Q: The target is diphthamide biosynthesis protein 3: MSTYDEIEIEDMTFEPENQMFTYPCPCGDRFQIYLDDMFEGEKVAVCPSCSLMIDVVFDKEDLAEYYEEAGIHPPEPIAAAA
The starting antibody Fv, numbered sequentially along each chain, is: VH: QVQLQESGPGLVKPSETLSLTCTVSGGSISSGGYWWGWIRQPPGKGLEWIGSIVGDKMTSYNPSLKSRVTISVDTSKNQFSLKMNSMTAADTAVYYCARMDEIIVSPELLTTSVVFDYWGQGTLVTVSS VL: QSALTQPPSVSGAPGQRVAISCTGSSAIIGDLDRLHWYQQLPRTAPKLLIYGLKRRASGVPDRFSGSQSGTSASLVITGLQPEDEADYFCQSIDPSIVAWVFGTGTKVTVL

Here is the predicted structure of the unmutated complex.
Amino acid sequence: MSTYDEIEIEDMTFEPENQMFTYPCPCGDRFQIYLDDMFEGEKVAVCPSCSLMIDVVFDKEDLAEYYEEAGIHPPEPIAAAA
Amino acid sequence: QVQLQESGPGLVKPSETLSLTCTVSGGSISSGGYWWGWIRQPPGKGLEWIGSIVGDKMTSYNPSLKSRVTISVDTSKNQFSLKMNSMTAADTAVYYCARMDEIIVSPELLTTSVVFDYWGQGTLVTVSS
Amino acid sequence: QSALTQPPSVSGAPGQRVAISCTGSSAIIGDLDRLHWYQQLPRTAPKLLIYGLKRRASGVPDRFSGSQSGTSASLVITGLQPEDEADYFCQSIDPSIVAWVFGTGTKVTVL
């Protein structure tokens, strides 16, 4: 089953206290994806209450501002040449 | 306090399109965390969810009606609307608009659901043959 | 199809206890924390009564409560009052079709 939609990271809601992005799911819950999982290459947010998934569109460089907002460091420094 | 008011024609001819508008007062339709929905109730029968919209981002429709339903928002008028094509006698019902509020189901798992917490008073739509 | 099923009617005398069952497909019953109840007084819009299976909405008397019995949810009214005469609907999400579904409805009659 393909993903329900493609969502730009800028359109997601970032929750700094949980280090997580969310987006409304048609089932009434929210798609979830953790910042550290995105750093490791995950691009699929999953709704915990149903089987729907969305693709989150971002580049790894986009994550730096969210680490700063959450007041934490990425698992590895984000390389300028990467 | 949020209030919702349905408006539109009470009589629709078979095969034509129903257009209803819900005017929201006492709150902004663009406020985060709220969904805006349409529900109908045929006379003497139960409730049927038609569809919902979250801001201008996402719409969700009852699969049985999806092919002929469109829900839209006009933030400048603080309104949301329902269009339903190809009306038949089976579509005769009271149509309600409603606000859907997010509730926390599990704070540990960060899961939520939505409930229909404010309803309009409803408007009867009759499809005459 | 995957409707939430309720008895068509229940009745009780003032002061008695009545219970309304709500049963559905295994997909819906597996997540009863997303099951809600609505009261519809005659010729009025529905009103949220119980949400998240057991939590009372604001202003709802404590004689209304929600519970689970096996694979069914129940709305319980103790100390039945004449003003409780209404239609009651359960409501949940059916995740298999991603649709909000209402129960078939139960008319409560106060004798």
How does it sit?

A: Nothing here has been made or measured, so all structures and binding effects are predictions. The antibody gathers around target Pro24 through Arg30. Heavy-chain Trp35 and Met58 and light-chain Ile93, Val98 and Trp100 pack against this stretch. Heavy-chain Glu102 forms a salt bridge with target Arg30, and light-chain Arg34 forms one with target Asp29.

Q: Would heavy-chain Ser60Ala/Leu110Gly hurt the antibody's grip?

A: Yes, it is predicted to weaken binding. Ser60 in CDR-H2 rests on target Pro26, while Leu110 in CDR-H3 packs against target Asn18 and Met20 and hydrogen-bonds through its backbone to Gln32. The mutant has no reliable pose, so the cause is unclear.

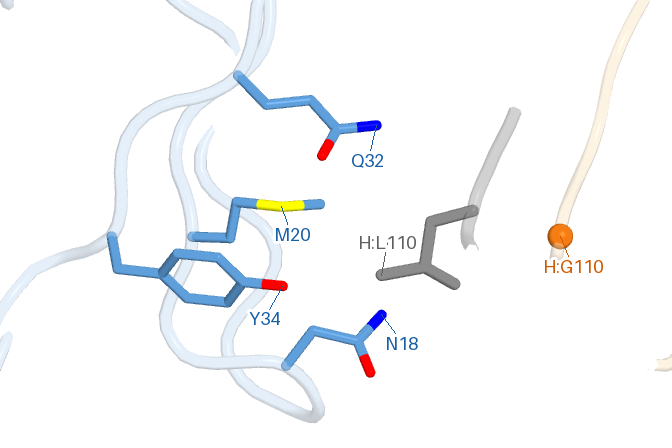
Heavy-chain Leu110Gly overlaid on the earlier pose, with the old side chain gray, the new residue orange, and target Asn18, Met20 and Gln32 blue. Here and below, any dashes link polar atoms that lie close in one sampled model; the description keeps to bonds found in a majority of the models.

Q: Does heavy-chain Thr111Asn with light-chain Arg34Tyr retain less affinity than the best design so far?

A: Yes, less is expected. Thr111 packs on target Pro48, and Arg34 in CDR-L1 hydrogen-bonds to target Ser49 besides pairing with Asp29. The new pose is uncertain, but tyrosine cannot supply that positive charge.

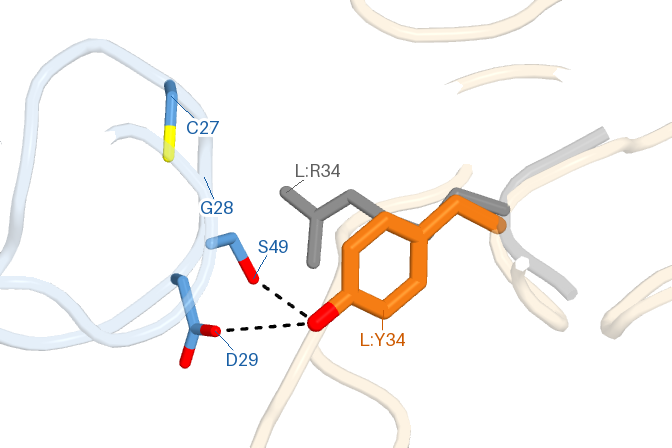
Light-chain Arg34Tyr with target Asp29 and Ser49.

Q: Does the antibody bind better with heavy-chain Thr112Ile and light-chain Arg34Gln?

A: No, far worse in the prediction, with no dependable pose. Thr112 hydrogen-bonds to target Asp29 through both backbone and side chain. Isoleucine lacks the hydroxyl and glutamine lacks arginine's charge, so Asp29 plausibly loses partners on both chains.

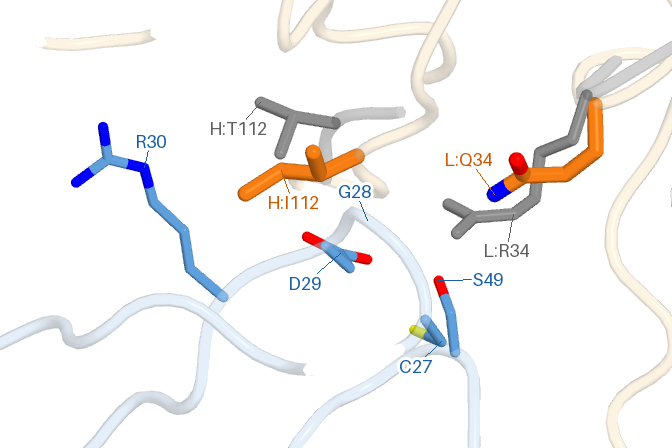
Heavy-chain Thr112Ile and light-chain Arg34Gln overlaid on the earlier pose, with target Asp29 and Ser49.

Q: How would you rate heavy-chain Trp35Tyr?

A: Most likely harmful to predicted binding. Trp35 in CDR-H1 covers target Cys25, Pro26 and Gly28. A smaller ring may cover them less well in these surroundings, though the mutant cannot be placed with confidence.

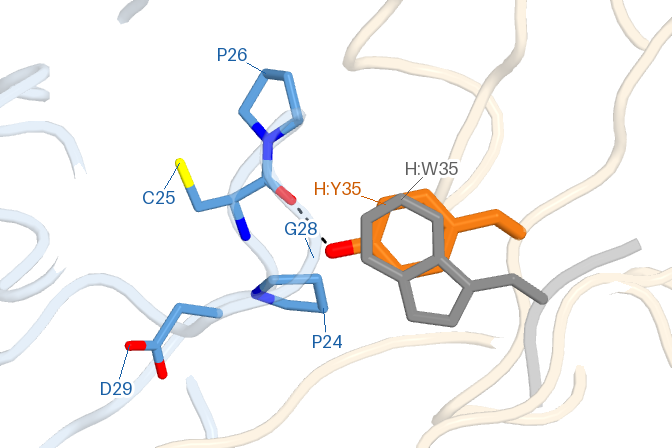
Heavy-chain Trp35Tyr with target Cys25, Pro26 and Gly28.

Q: What is your best estimate for heavy-chain Leu109Val/Leu110Met/Ser113Thr with light-chain Arg34Ser?

A: Binding weakens, by this estimate. Ser34 loses arginine's bonds to target Asp29 and Ser49. Met110 gives up leucine's contacts and only grazes target Glu15, Val109 loses a faint touch on target Gln32, and Thr113 brushes target Gly28 as serine does. Heavy-chain Thr112 also loses its backbone bond to Asp29, so several losses may contribute.

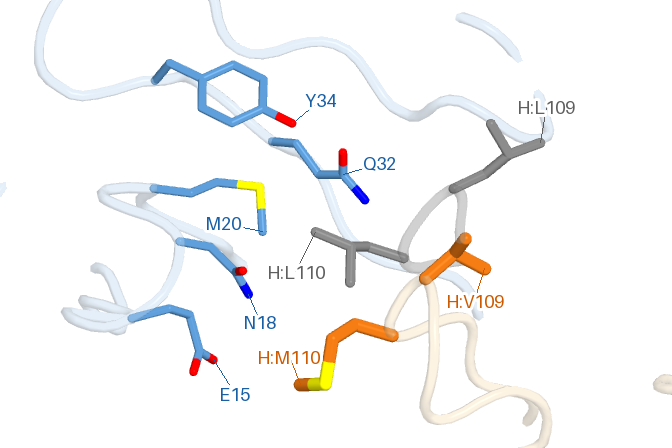
Heavy-chain Leu109Val/Leu110Met with target Glu15, Asn18, Met20 and Gln32.

Q: Would light-chain Pro95Leu loosen the grip?

A: No, it is predicted to improve it. Pro95 in CDR-L3 only skims target Ser49 and Cys50, whereas leucine packs against Cys50. Its longer nonpolar side chain probably fills space that proline leaves open. Heavy-chain Met58 also shifts from target Pro24 toward Tyr4 and Tyr23. This mutant becomes the best design so far.

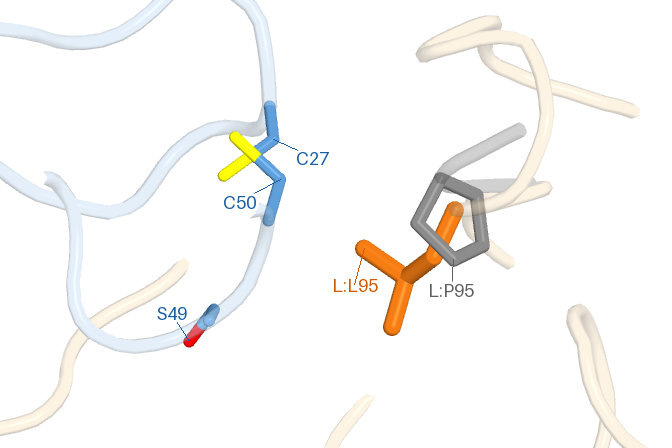
Light-chain Pro95Leu with target Cys27, Ser49 and Cys50.

Q: Does adding heavy-chain Gly55Asn and light-chain Trp100Tyr cost affinity?

A: No, the modelled affinity rises, and both are carried forward. Gly55 has no steady contact, but asparagine hydrogen-bonds to target Tyr23. Trp100 packs on target Cys27, while tyrosine hydrogen-bonds to the backbone of Pro26, Cys27 and Gly28. Its hydroxyl seems suited to that loop's exposed backbone, though either mutation could account for the gain.

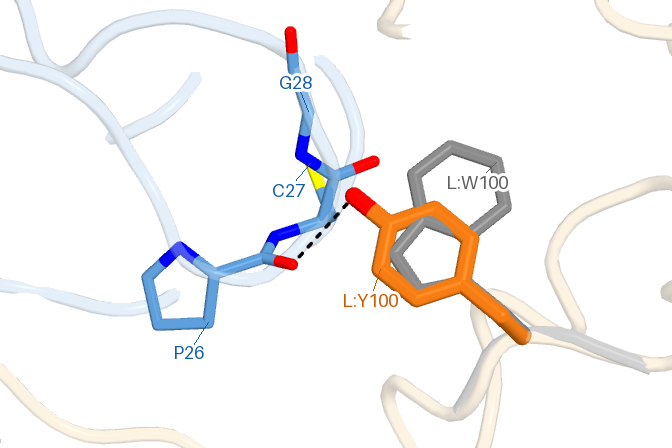
Light-chain Trp100Tyr with target Pro26, Cys27 and Gly28.

Q: Is binding better with heavy-chain Ser113Thr?

A: No, it is computed to be about the same. Serine brushes target Gly28, and threonine's extra methyl adds only a glancing touch on Cys27. Ser113 stays.

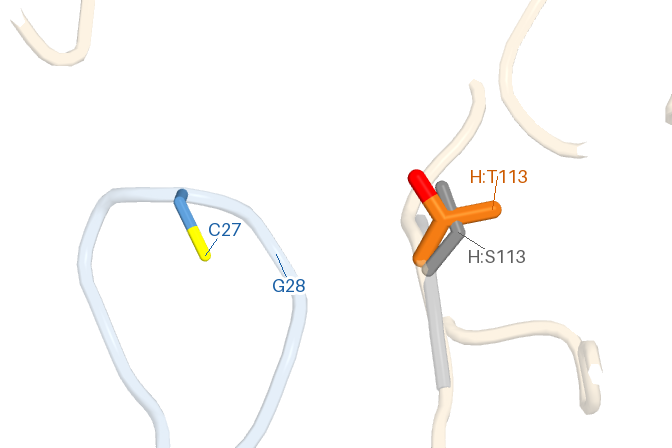
Heavy-chain Ser113Thr with target Cys27 and Gly28.

Q: How do you rate heavy-chain Leu109His with light-chain Arg34His?

A: Probably harmful, going by the prediction. Neither histidine keeps a steady contact. Leu109 only skims target Gln32, so losing Arg34's bonds to target Asp29 and Ser49 is the likelier cause. Histidine is shorter than arginine and mostly uncharged.

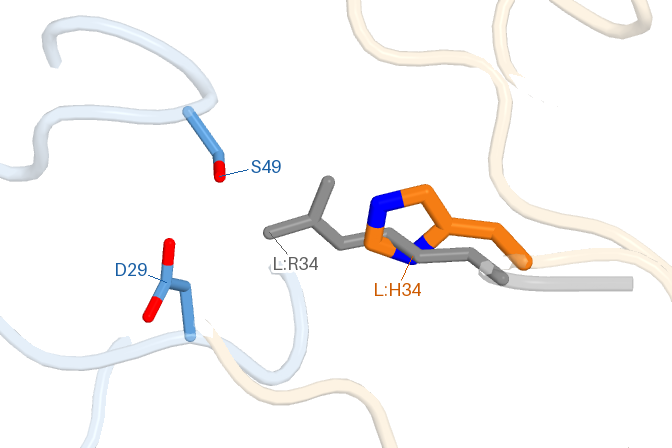
Light-chain Arg34His with target Asp29 and Ser49.

Q: Does heavy-chain Trp35Tyr/Met58Leu/Asp117Ala with light-chain Arg55Lys strengthen, weaken or preserve binding?

A: It strengthens predicted binding, and all four are kept. Tyr35 retains tryptophan's packing, adds target Gly28 and hydrogen-bonds to the backbone of Cys25. Leu58 keeps methionine's contacts with target Tyr4, Asp5, Tyr23 and Pro26 but releases Ile7 and Phe31. Nearby, heavy-chain Lys57 gains a salt bridge to target Asp5, and Asn55 trades its hydrogen bond for packing on target Tyr23. Heavy-chain 117 and light-chain 55 make no steady contact before or after. Trp35Tyr alone fares worse in the starting design, so its value may depend on the surrounding residues.

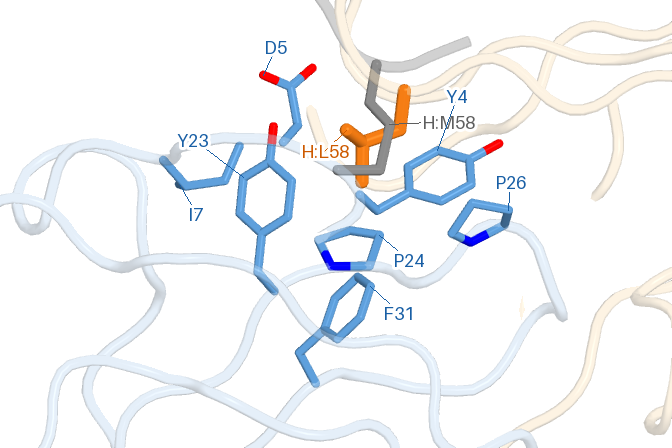
Heavy-chain Met58Leu with target Tyr4, Asp5, Ile7, Tyr23, Pro26 and Phe31.

Q: Would heavy-chain Ser60Lys/Glu102Met hurt the grip?

A: Yes, predicted binding falls sharply, and no trustworthy pose emerges. Methionine cannot replace Glu102's salt bridge to target Arg30. Lysine also puts a long, charged side chain where Ser60 just grazes target Tyr4 and Pro26. Either could be responsible.

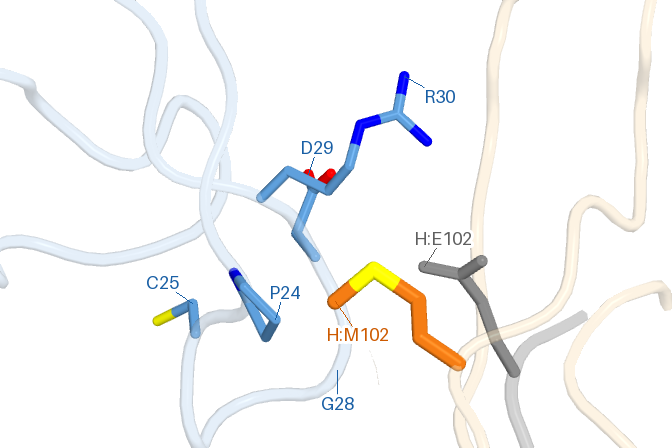
Heavy-chain Glu102Met with target Asp29 and Arg30.

Q: Does heavy-chain Glu102Tyr/Leu110Ile with light-chain Arg34Ser/Val98Ser retain less affinity?

A: Yes, far less is expected, and the pose is unresolved. The charges facing target Arg30 and Asp29 both disappear. Small, polar serine also replaces Val98, which packs on target Pro26, Cys27, Cys50 and Leu52. Leu110 is only loosely in contact by now, so it probably matters least.

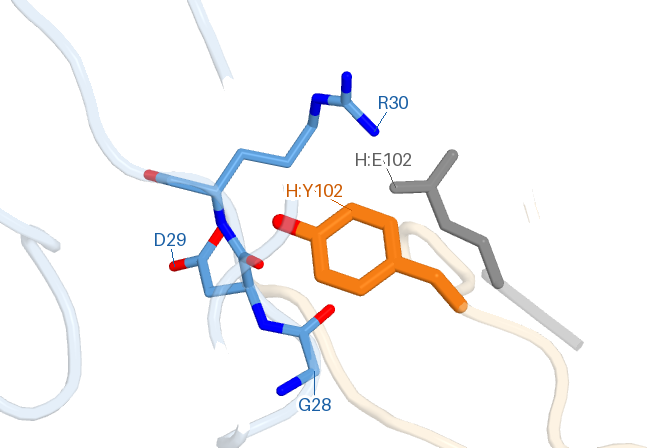
Heavy-chain Glu102Tyr overlaid on the earlier pose, with target Asp29 and Arg30.

Q: Does it bind better with heavy-chain Leu110Gln/Val114Leu and light-chain Leu95Ala/Tyr100Met?

A: No, the prediction is much worse. Gln110 gains hydrogen bonds to target Glu15 and Asn18, and Leu114 packs on target Gly28 as valine does. But Met100, though still against target Cys27, loses tyrosine's backbone bonds, and Ala95 touches target Cys50 in place of Cys27 and Ser49. New bonds at the edge apparently cannot offset losses at the center.

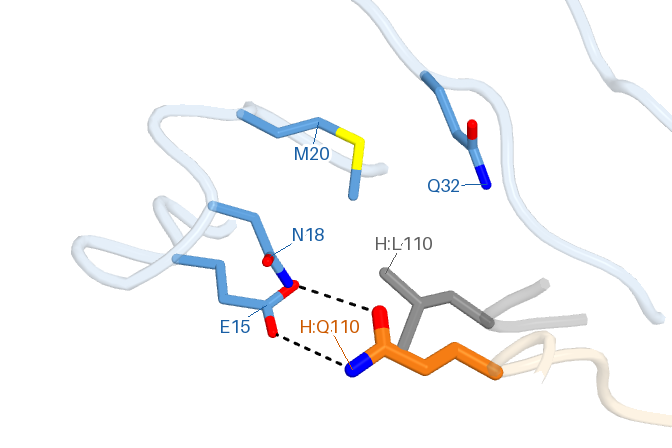
Heavy-chain Leu110Gln with target Glu15, Asn18, Met20 and Gln32.

Q: How would you rate heavy-chain Leu58Gly/Thr112Glu with light-chain Leu95Tyr/Tyr100Phe?

A: Most likely very harmful to predicted binding. The pose is uncertain, so the reasons are inferred. Glycine removes the side chain lying on target Tyr4, Asp5, Tyr23 and Pro26. Glutamate brings a negative charge beside target Asp29, where Thr112 hydrogen-bonds. Phe100 lacks the hydroxyl for bonding to the target's backbone, and Tyr95 may crowd target Cys27 and Ser49.

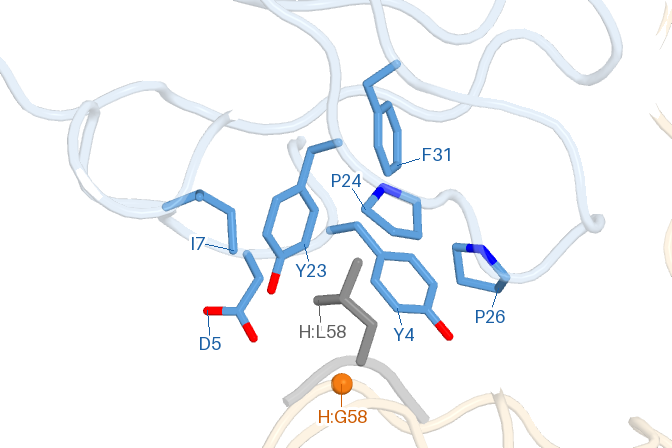
Heavy-chain Leu58Gly overlaid on the earlier pose, with target Tyr4, Asp5, Tyr23 and Pro26.

Q: What is your estimate for heavy-chain Asn55Thr/Val114Ile with light-chain Arg34Gly/Ile93Ala?

A: Binding weakens greatly, by this estimate, and the mutant finds no convincing pose. Glycine removes Arg34's side chain, and alanine shortens Ile93, which packs on target Cys27. Asn55 and Val114 lie against target Tyr23 and Gly28, where changes of shape could also matter.

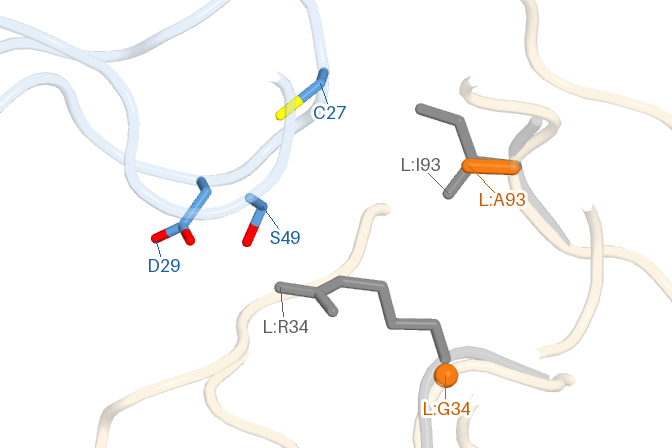
Light-chain Arg34Gly/Ile93Ala overlaid on the earlier pose, with target Cys27, Asp29 and Ser49.

Q: Would heavy-chain Ser60Ala/Leu110Gly/Ser113Asp with light-chain Ile29Leu hurt the grip?

A: No, it is predicted to improve it, and all four are kept. Ala60 grazes target Tyr4 and Pro26 as serine does, Gly110 keeps only a faint touch on target Asp29, and Asp113 brushes target Cys27 and Gly28. Light-chain 29 has no steady contact either way, and light-chain Arg34 even loses its salt bridge. The contacts do not explain the gain. Ser60Ala/Leu110Gly fares worse in the starting design, perhaps because both original residues pack more firmly there.

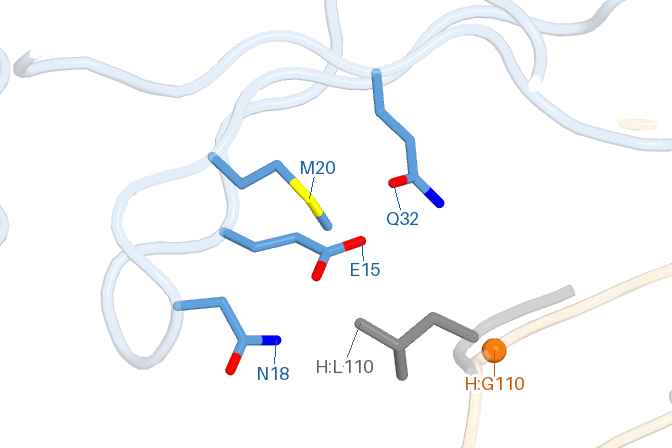
Heavy-chain Leu110Gly with target Glu15, Asn18, Met20 and Gln32.

Q: Which design is best overall?

A: That last mutant, which has a confident pose and is predicted to bind far better than the start: VH: QVQLQESGPGLVKPSETLSLTCTVSGGSISSGGYYWGWIRQPPGKGLEWIGSIVNDKLTAYNPSLKSRVTISVDTSKNQFSLKMNSMTAADTAVYYCARMDEIIVSPELGTTDVVFAYWGQGTLVTVSS VL: QSALTQPPSVSGAPGQRVAISCTGSSAILGDLDRLHWYQQLPRTAPKLLIYGLKKRASGVPDRFSGSQSGTSASLVITGLQPEDEADYFCQSIDLSIVAYVFGTGTKVTVL

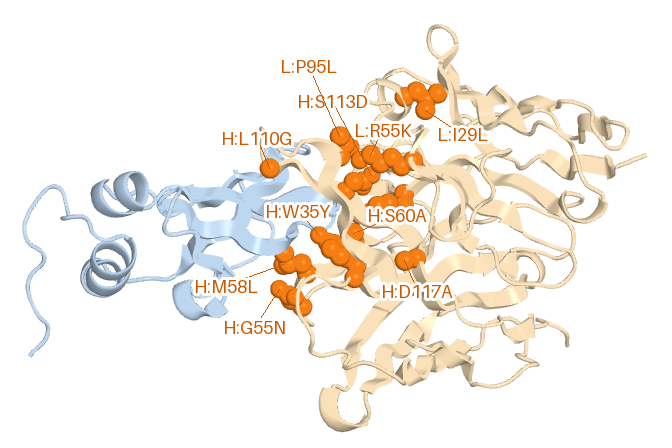
The final complex, with the target pale blue, the antibody pale orange and side chains that differ from the start as orange spheres.

Q: What does this target want from a binder?

A: The predictions favor close packing around target Cys25 through Gly28, with hydrogen bonds to that backbone. Tyrosines at heavy-chain 35 and light-chain 100 provide both, although Tyr35 is favored only alongside other mutations. Nonpolar light-chain Ile93, Leu95 and Val98 cover target Cys27 and its neighbors, while heavy-chain Val114 sits on target Gly28 and Leu58 on target Tyr23 and Pro26.

Around that core, they favor an acid at heavy-chain 102 for target Arg30, lysine at heavy-chain 57 for target Asp5, and threonine at heavy-chain 112 for target Gly28 and Asp29. Light-chain 34 is best left as arginine. Every mutant replacing it fares worse, though none changes it alone and its final bond is to target Ser49.

The predictions argue against removing those charges, stripping the hydroxyl from light-chain Tyr100 or shrinking the nonpolar core, with the caveat that these changes all come in combinations. Heavy-chain 110 and 113 appear more tolerant once the core is well packed.